Designing an antibody Fv against CHCHD7

The target is human coiled-coil-helix-coiled-coil-helix domain-containing protein 7 (CHCHD7).

Target sequence: MPSVTQRLRDPDINPCLSESDASTRCLDENNYDRERCSTYFLRYKNCRRFWNSIVMQRRKNGVKPFMPTAAERDEILRAVGNMPY

Starting VH and VL, each numbered sequentially: VH: EVQLVESGAEVKKPGSSVKVSCKASGGTFSDYAISWVRQAPGQGPEWMGMIIPIFNTAKYAQKFQGRVTITADDFAGTVYMELSSLRSEDTAMYYCAREDWSPYYYMDVWGKGTTVTVSS VL: QSVLTQPPSVSAAPGQKVTISCSGSSSNIGNYYVSWYQQLPGTAPKLLIYDNNKRPSGIPDRFSGSKSGTSATLGITGLQTGDEANYYCGTWDRSLSAGVVFGGGTKLTVL

The two are predicted to dock like this:
């Protein structure tokens, strides 16, 4: 089985990989002072909320895979126009 | 309603290691940090470290740096704490505790705790 | 010695009021939100107060918290025998050994 770390780094599994990397970098740079990183955490949470809504829509419509692949997500973001997170 | 359950009590010899697990009975850890806190008999709580499972990143208290490792397995829904080079002073009740990983530092759900006893 | 200083014990009769202090520094209480935990005998700690002065659901309003400068205070009014427990403050400490710190605890006895 791929490790937990390998699955978290897979862009087809983790739609918010760059947002999580930004949050982790902020924690590392600020000695884990989470108060200084709240903007990054909010961006990550908004990213998760957006893609979870897309997954729920695809489950409702029977579209698989329920989590869009990295390529499909690029197309969805392009169609939205403005970055939703 | 989430409950945290630690693995069962352990008796260990000095110099060995212990690995304690923590599992959420009613949910996942996806939006939470998990801290490990110990409490020796008659003493207050002592924070050992934490993990943010979705970022797969951990922070350790300096006292335990080099002896403690905290990991998560999102597949099993479980967080682990491993403490090495055990000595009698490590005899304590060990808790996992949950907190929102937002900027606030409080632990809203605690496990019941598990005893680790280190004796010859 | 704990980074956060609490009196080792307090006592009062049923129906009375007590306060429990928690003294820290600018590296902790002065810059970070404080939480309070109740630990009944033989049980795990339970969150009592978060974000200095907020109560989780199920905690009665006779428990209160406040913070001034580098000190925090837990107030308990209408004391009941079931309040007999150890009480701990907790917060983040941003010093070189950054992490969560707890007070040494205060044993409340209800006479």
């Amino acid at each position: 089985m791929p490790s937990v770390t390998q699955r978290l780094r897979d862009p087809d599994i983790n739609p918010c990989l760059s947002e999580s990397d930004a949050s982790t970098r902020c924690l590392d740079e600020n000695n884990y002072d989470r108060e200084r990183c709240s903007t990054y955490f909010l961006r990550y949470k908004n990213c998760r909320r957006f893609w979870n809504s897309i997954v729920m829509q695809r489950r409702k419509n029977g579209v698989k895979p329920f989590m869009p692949t990295a390529a499909e997500r690029d197309e969805i973001l392009r169609a939205v126009g403005n970055m939703p997170y | 309603e989430v409950q945290l359950v630690e693995s069962g009590a352990e008796v260990k010899k000095p110099g060995s290691s212990v690995k304690v697990s923590c599992k959420a009975s009613g949910g996942t850890f996806s939006d939470y940090a998990i801290s490990w806190v110990r409490q020796a008999p008659g003493q207050g709580p002592e924070w050992m470290g934490m993990i943010i499972p979705i970022f797969n990143t951990a922070k350790y208290a300096q006292k335990f740096q080099g002896r403690v490792t905290i990991t998560a397995d999102d597949f099993a829904g479980t967080v682990y704490m491993e403490l090495s080079s055990l000595r009698s002073e490590d005899t304590a009740m060990y808790y996992c505790a949950r907190e929102d990983w937002s900027p606030y530092y409080y632990m809203d759900v605690w496990g019941k705790g598990t005893t680790v006893t280190v004796s010859s | 010695q704990s980074v956060l200083t609490q009196p080792p014990s307090v006592s009062a009769a049923p129906g009375q009021k007590v306060t429990i202090s928690c003294s820290g520094s600018s590296s902790n209480i002065g810059n970070y939100y404080v939480s309070w935990y109740q630990q009944l005998p033989g049980t795990a700690p339970k969150l009592l107060i978060y974000d200095n002065n907020k109560r989780p659901s199920g905690i009665p309003d006779r428990f209160s918290g406040s913070k001034s400068g580098t000190s925090a205070t837990l107030g308990i009014t209408g004391l009941q025998t079931g309040d007999e427990a150890n009480y701990y403050c907790g917060t983040w400490d941003r010093s070189l050994s950054a992490g969560v710190v707890f007070g040494g605890g205060t044993k409340l006895t209800v006479l």

Every structure and binding outcome described here is a computed prediction, not a measurement.

Problem: With VH M50S and S102D plus VL N31H and W92M, does the binder attach better than the starting design?

Solution: No, it is predicted to attach less well. Beforehand, VH Met50 lies against target Arg34 and VL Trp92 against target Tyr32, while VH Ser102 and VL Asn31 only graze the target. Shrinking two hydrophobic side chains may weaken that packing, but the mutant cannot be placed reliably, and no single change can be blamed. The starting design stays.

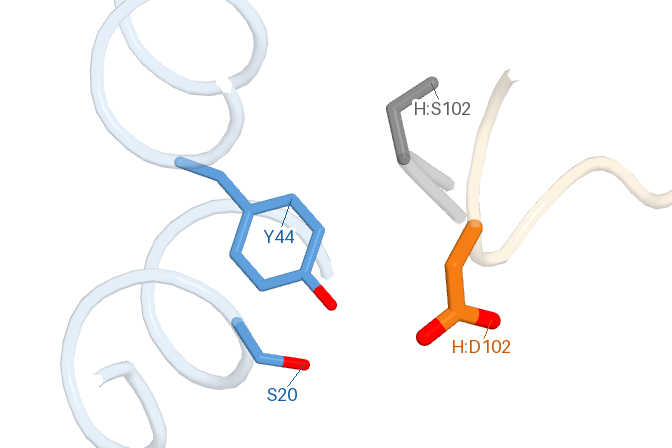
VH S102D with target Ser20 and Tyr44, the old binder overlaid on the new pose, showing the old side chain in gray, the new in orange and target residues in blue. Only one of the repeated predictions is pictured each time, with dashes for its possible hydrogen bonds; the description keeps to bonds found in a majority of the models.

Problem: Would VH A33Q, W101E, P103D and Y105N disrupt binding?

Solution: Yes, predicted binding is severely disrupted, and the changes are dropped. In the starting design, VH Trp101 rests on target Phe41, Tyr44 and Lys45, and VH Pro103 on target Glu35 and Ser38. VH Tyr105 packs against target Arg34 and hydrogen-bonds to its backbone, while VH Ala33 just brushes it. The mutant's pose is uncertain, but trading three rings for polar side chains probably removes much of this packing.

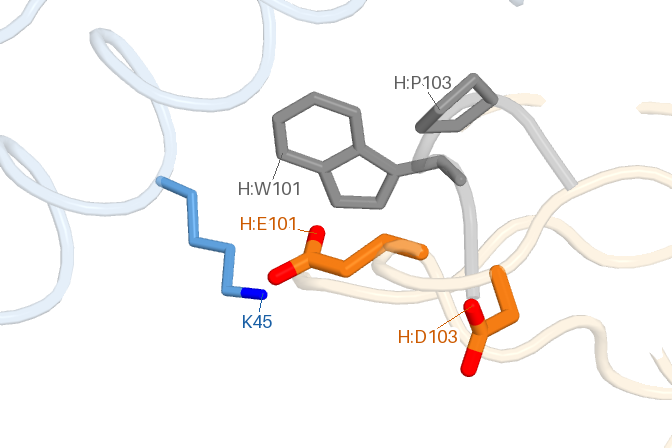
VH W101E and P103D with target Lys45, the old binder overlaid on the new pose.

Problem: Do VH N56K and P103R with VL Y32N and S35Y improve complementarity at the interface?

Solution: Yes, modelled binding improves, and this mutant becomes the best design so far. VH Arg103 exchanges proline's packing for a backbone hydrogen bond to target Arg34. VH position 56 lets go of target Leu8, VL position 32 loses its hydrogen bond and packing with target Asp33, and VL position 35 has no lasting contact either way. Elsewhere, VH Phe75 leaves target Arg7, but VH Asp100 gains a backbone hydrogen bond to target Arg34, VH Ser102 meets target Phe41, and VL Arg94 forms a salt bridge with target Asp33. The loops may settle more favorably, though the credit cannot be divided among the changes.

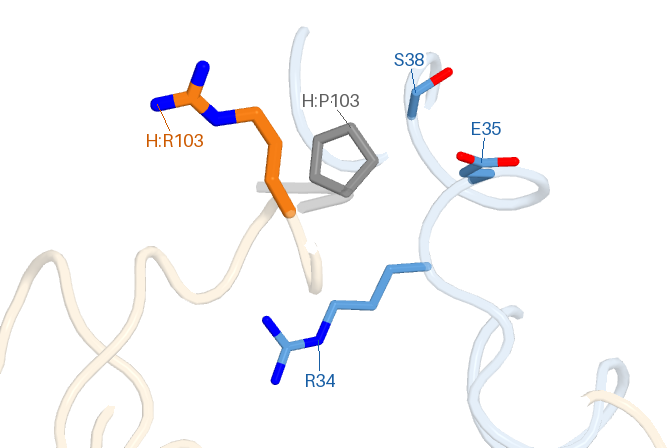
VH P103R with target Arg34, Glu35 and Ser38.

Problem: Can I order VH E99D without worrying about losing binding?

Solution: Yes, binding is expected to hold steady. The shorter aspartate keeps the salt bridge to target Arg34 but loses glutamate's packing there, while VL Trp92 and Arg94 add packing around target Asp33. Either acid seems able to supply the charge. The change is not kept.

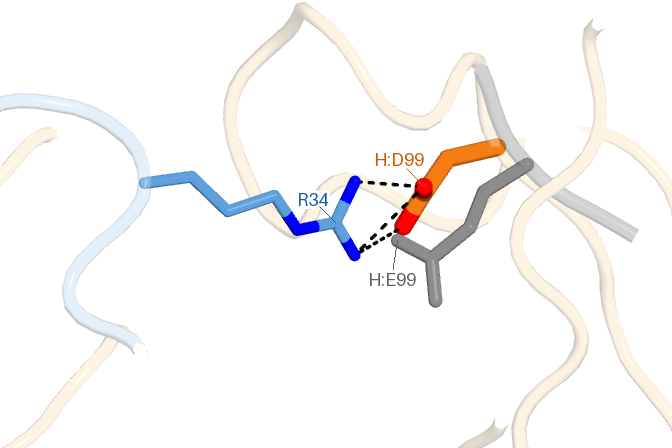
VH E99D with target Arg34.

Problem: In what direction, if any, would VH S30E move binding?

Solution: In neither direction; predicted binding stays put, and serine remains. VH Ser30 hardly reaches target Arg48, whereas glutamate lies against it and forms a salt bridge. The new pair may only repay the cost of drawing two charges away from water.

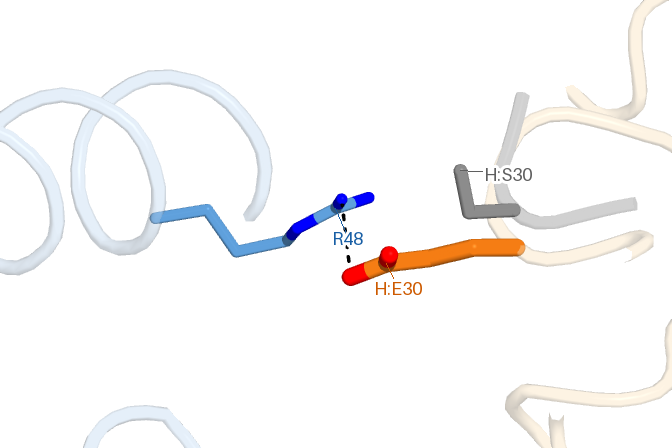
VH S30E with target Arg48.

Problem: How would you summarise the binding consequence of VH K56G, R103K and Y106G?

Solution: Binding is essentially unaltered in the model, so the mutant is set aside. VH Lys56 has no stable contact, and glycine only skims target Thr5 and Leu8. VH Lys103 loses the backbone hydrogen bond to target Arg34, and VH position 106 has no steady partner in either form. VH Asp73 and Phe75 engage target Arg7, so gains and losses may cancel.

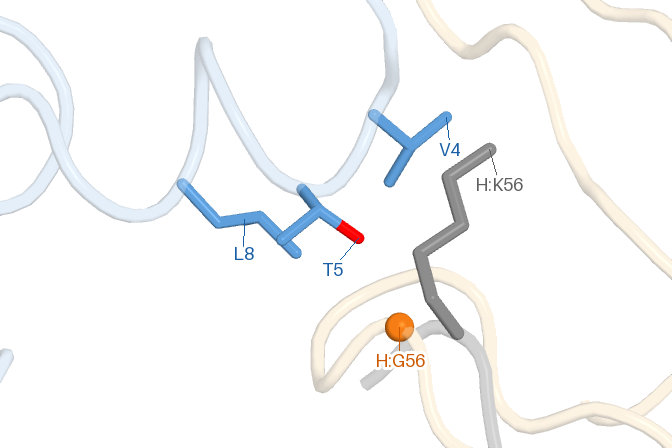
VH K56G with target Val4, Thr5 and Leu8.

Problem: Could you say whether the binder attaches better after VH W101F?

Solution: No, it is predicted to attach less well, so tryptophan stays. Phenylalanine still sits against target Phe41, Tyr44 and Lys45, and it gains a backbone hydrogen bond to target Arg34 as VH Asp100 loses one. The contacts alone do not explain the drop; tryptophan's larger ring may cover this aromatic patch more fully.

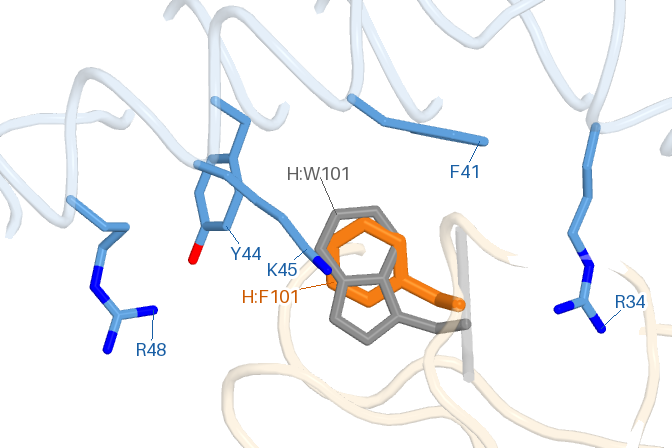
VH W101F with target Arg34, Phe41, Tyr44, Lys45 and Arg48.

Problem: Would VH E99D together with VH M107F disrupt binding?

Solution: No, the pair enhances computed binding, and both join the best design so far. VH Asp99 again keeps the salt bridge to target Arg34 without the packing. Neither methionine nor phenylalanine at VH position 107 holds a target contact. Since E99D alone is neutral, M107F appears to matter, by itself or in combination, perhaps by supporting the CDR-H3 loop from within the antibody.

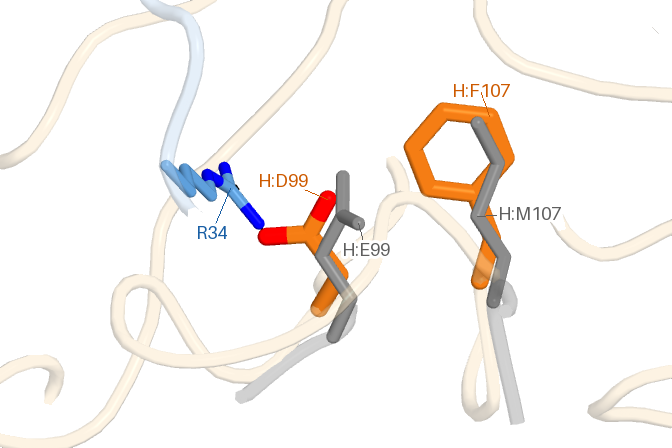
VH E99D and M107F with target Arg34.

Problem: Do VH F55Q and A58F improve the fit to the target?

Solution: No, predicted binding worsens greatly, and both are discarded. VH Phe55 normally lies across target Ser20, Ser23 and Tyr44, and VH Ala58 makes a backbone hydrogen bond to target Tyr32. No dependable pose emerges for the mutant. Losing the ring at 55, crowding the backbone contact at 58, or both could be responsible.

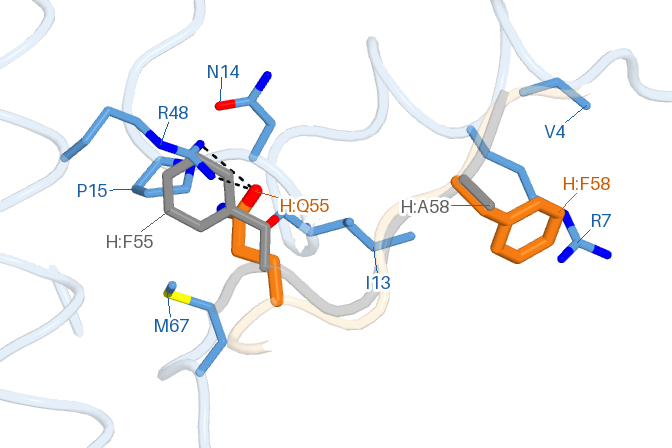
VH F55Q and A58F with target Val4, Arg7, Ile13, Asn14, Pro15, Arg48 and Met67, the old binder overlaid on the new pose.

Problem: Can I order VH T57K with VL Y35N and S97Y without risking binding?

Solution: Yes, binding is expected to stay level. VH Thr57 touches target Thr24 and Tyr32 and hydrogen-bonds to the latter. Lysine keeps Thr24 but trades Tyr32 for a salt bridge to target Asp28, apparently an even exchange. Neither VL position has a persistent contact before or after. Nothing is carried forward.

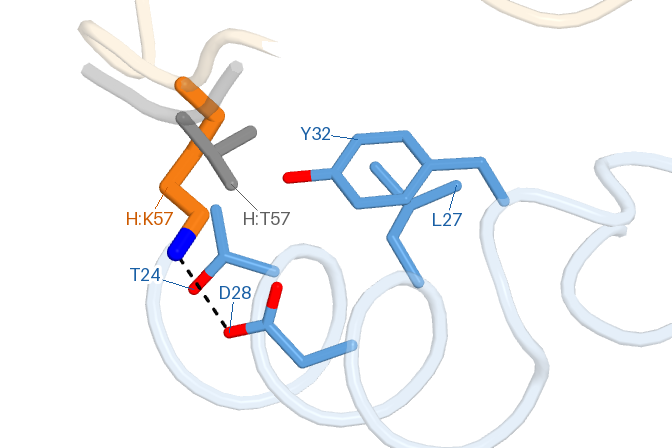
VH T57K with target Thr24, Leu27, Asp28 and Tyr32.

Problem: Which way, if any, would VH R103K and VL N32H move binding?

Solution: Neither way in the prediction, and the best design so far stands. This time VH Lys103 preserves the backbone hydrogen bond to target Arg34. VL His32 brushes target Asp33 and Glu35, where asparagine has no stable contact. VL Arg94 loses its salt bridges to those acids, possibly offset by a new one between VH Asp100 and target Lys45.

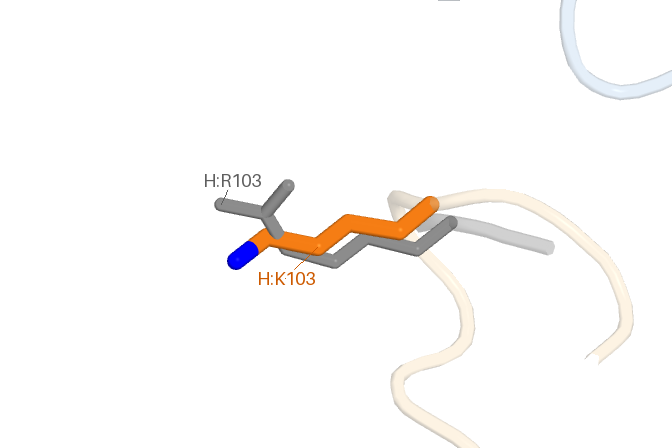
VH R103K, with no target residue near enough to draw.

Problem: What, in summary, does VH T57K alone do to binding?

Solution: It leaves modelled binding about the same, so threonine stays. Lysine keeps the packing against both target Thr24 and Tyr32 and replaces the hydrogen bond with a salt bridge to target Asp28. This suggests that either polar interaction serves similarly here.

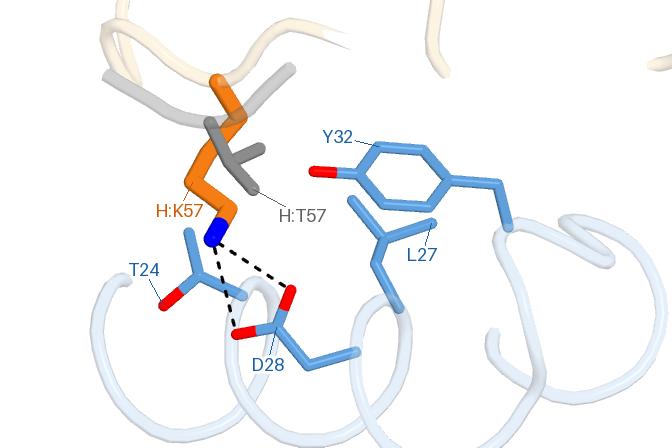
VH T57K alone, with target Thr24, Leu27, Asp28 and Tyr32.

Problem: After VH K56G alone, does the binder attach better than before?

Solution: Yes, it is predicted to attach slightly better, and the change is kept. Lysine now grazes target Thr5 and Leu8, and glycine grazes only Leu8. The gains lie in the framework: VH Asp73 meets target Val4 and forms a salt bridge with target Arg7, which VH Phe75 also contacts. The earlier mutant containing K56G gains the same Arg7 contacts, so removing the side chain may let this target helix settle closer, a small benefit that the accompanying changes could mask.

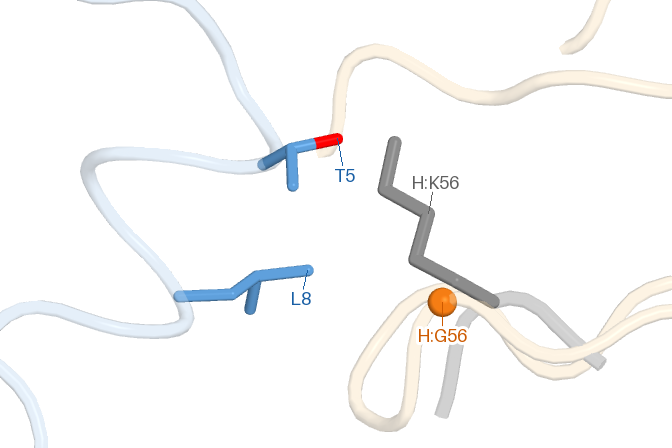
VH K56G with target Thr5 and Leu8.

Problem: Would VH D100R and S102I with VL Y33L disrupt binding?

Solution: Yes, computed binding falls steeply, and the mutant is rejected. VH Arg100 retains the backbone hydrogen bond to target Arg34. VH Ile102 rests against target Phe41 and Lys45 but lacks serine's hydrogen bond to Lys45. VL Leu33 loses a faint contact with target Glu35, and packing shifts elsewhere. Reversing a charge near target Arg34 and Lys45 is a plausible cause, although no mutant isolates it.

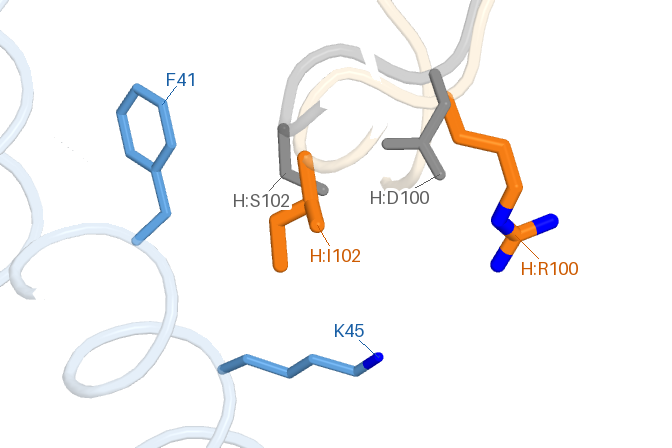
VH S102I and D100R with target Phe41 and Lys45.

The best design overall carries VH N56G, E99D, P103R and M107F with VL Y32N and S35Y. It is predicted to bind far better than the start, with a confidently modelled interface.

Final sequences: VH: EVQLVESGAEVKKPGSSVKVSCKASGGTFSDYAISWVRQAPGQGPEWMGMIIPIFGTAKYAQKFQGRVTITADDFAGTVYMELSSLRSEDTAMYYCARDDWSRYYYFDVWGKGTTVTVSS VL: QSVLTQPPSVSAAPGQKVTISCSGSSSNIGNNYVYWYQQLPGTAPKLLIYDNNKRPSGIPDRFSGSKSGTSATLGITGLQTGDEANYYCGTWDRSLSAGVVFGGGTKLTVL

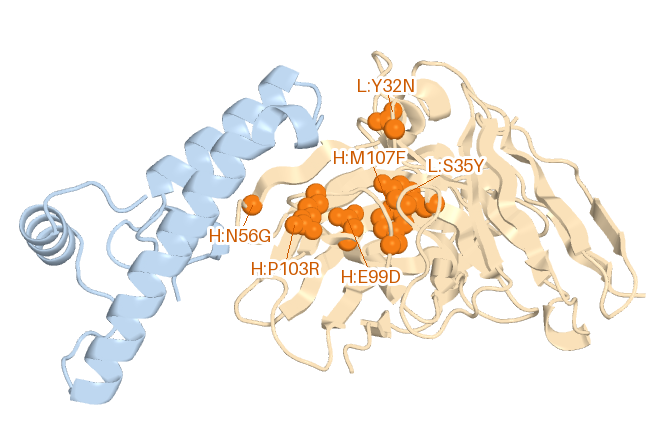
The final complex, with the target in pale blue, the binder in pale orange and side chains that differ from the start as orange spheres.

The predictions favor large aromatic side chains against the target's helices: VH Trp101 on target Phe41, Tyr44 and Lys45, and VH Phe55 on target Ser20, Ser23 and Tyr44. Target Arg34 is held by an acid at VH position 99, by VH Tyr105 and by backbone hydrogen bonds from CDR-H3, while VH Ser102 offers target Lys45 a hydroxyl. Target Tyr32 is surrounded by VH Met50, Thr57 and Lys59 and VL Trp92, and VL Arg94 complements target Asp33 and Glu35. Glycine at VH position 56 and phenylalanine at VH position 107, alongside VH Asp99, seem to help indirectly.

The predictions disfavor shrinking VH Trp101. Less certainly, because the changes come in groups, they disfavor stripping other hydrophobic contacts or replacing VH Asp100 and Ser102 with basic and nonpolar residues. Extra salt bridges from VH positions 30 and 57 bring no clear predicted gain.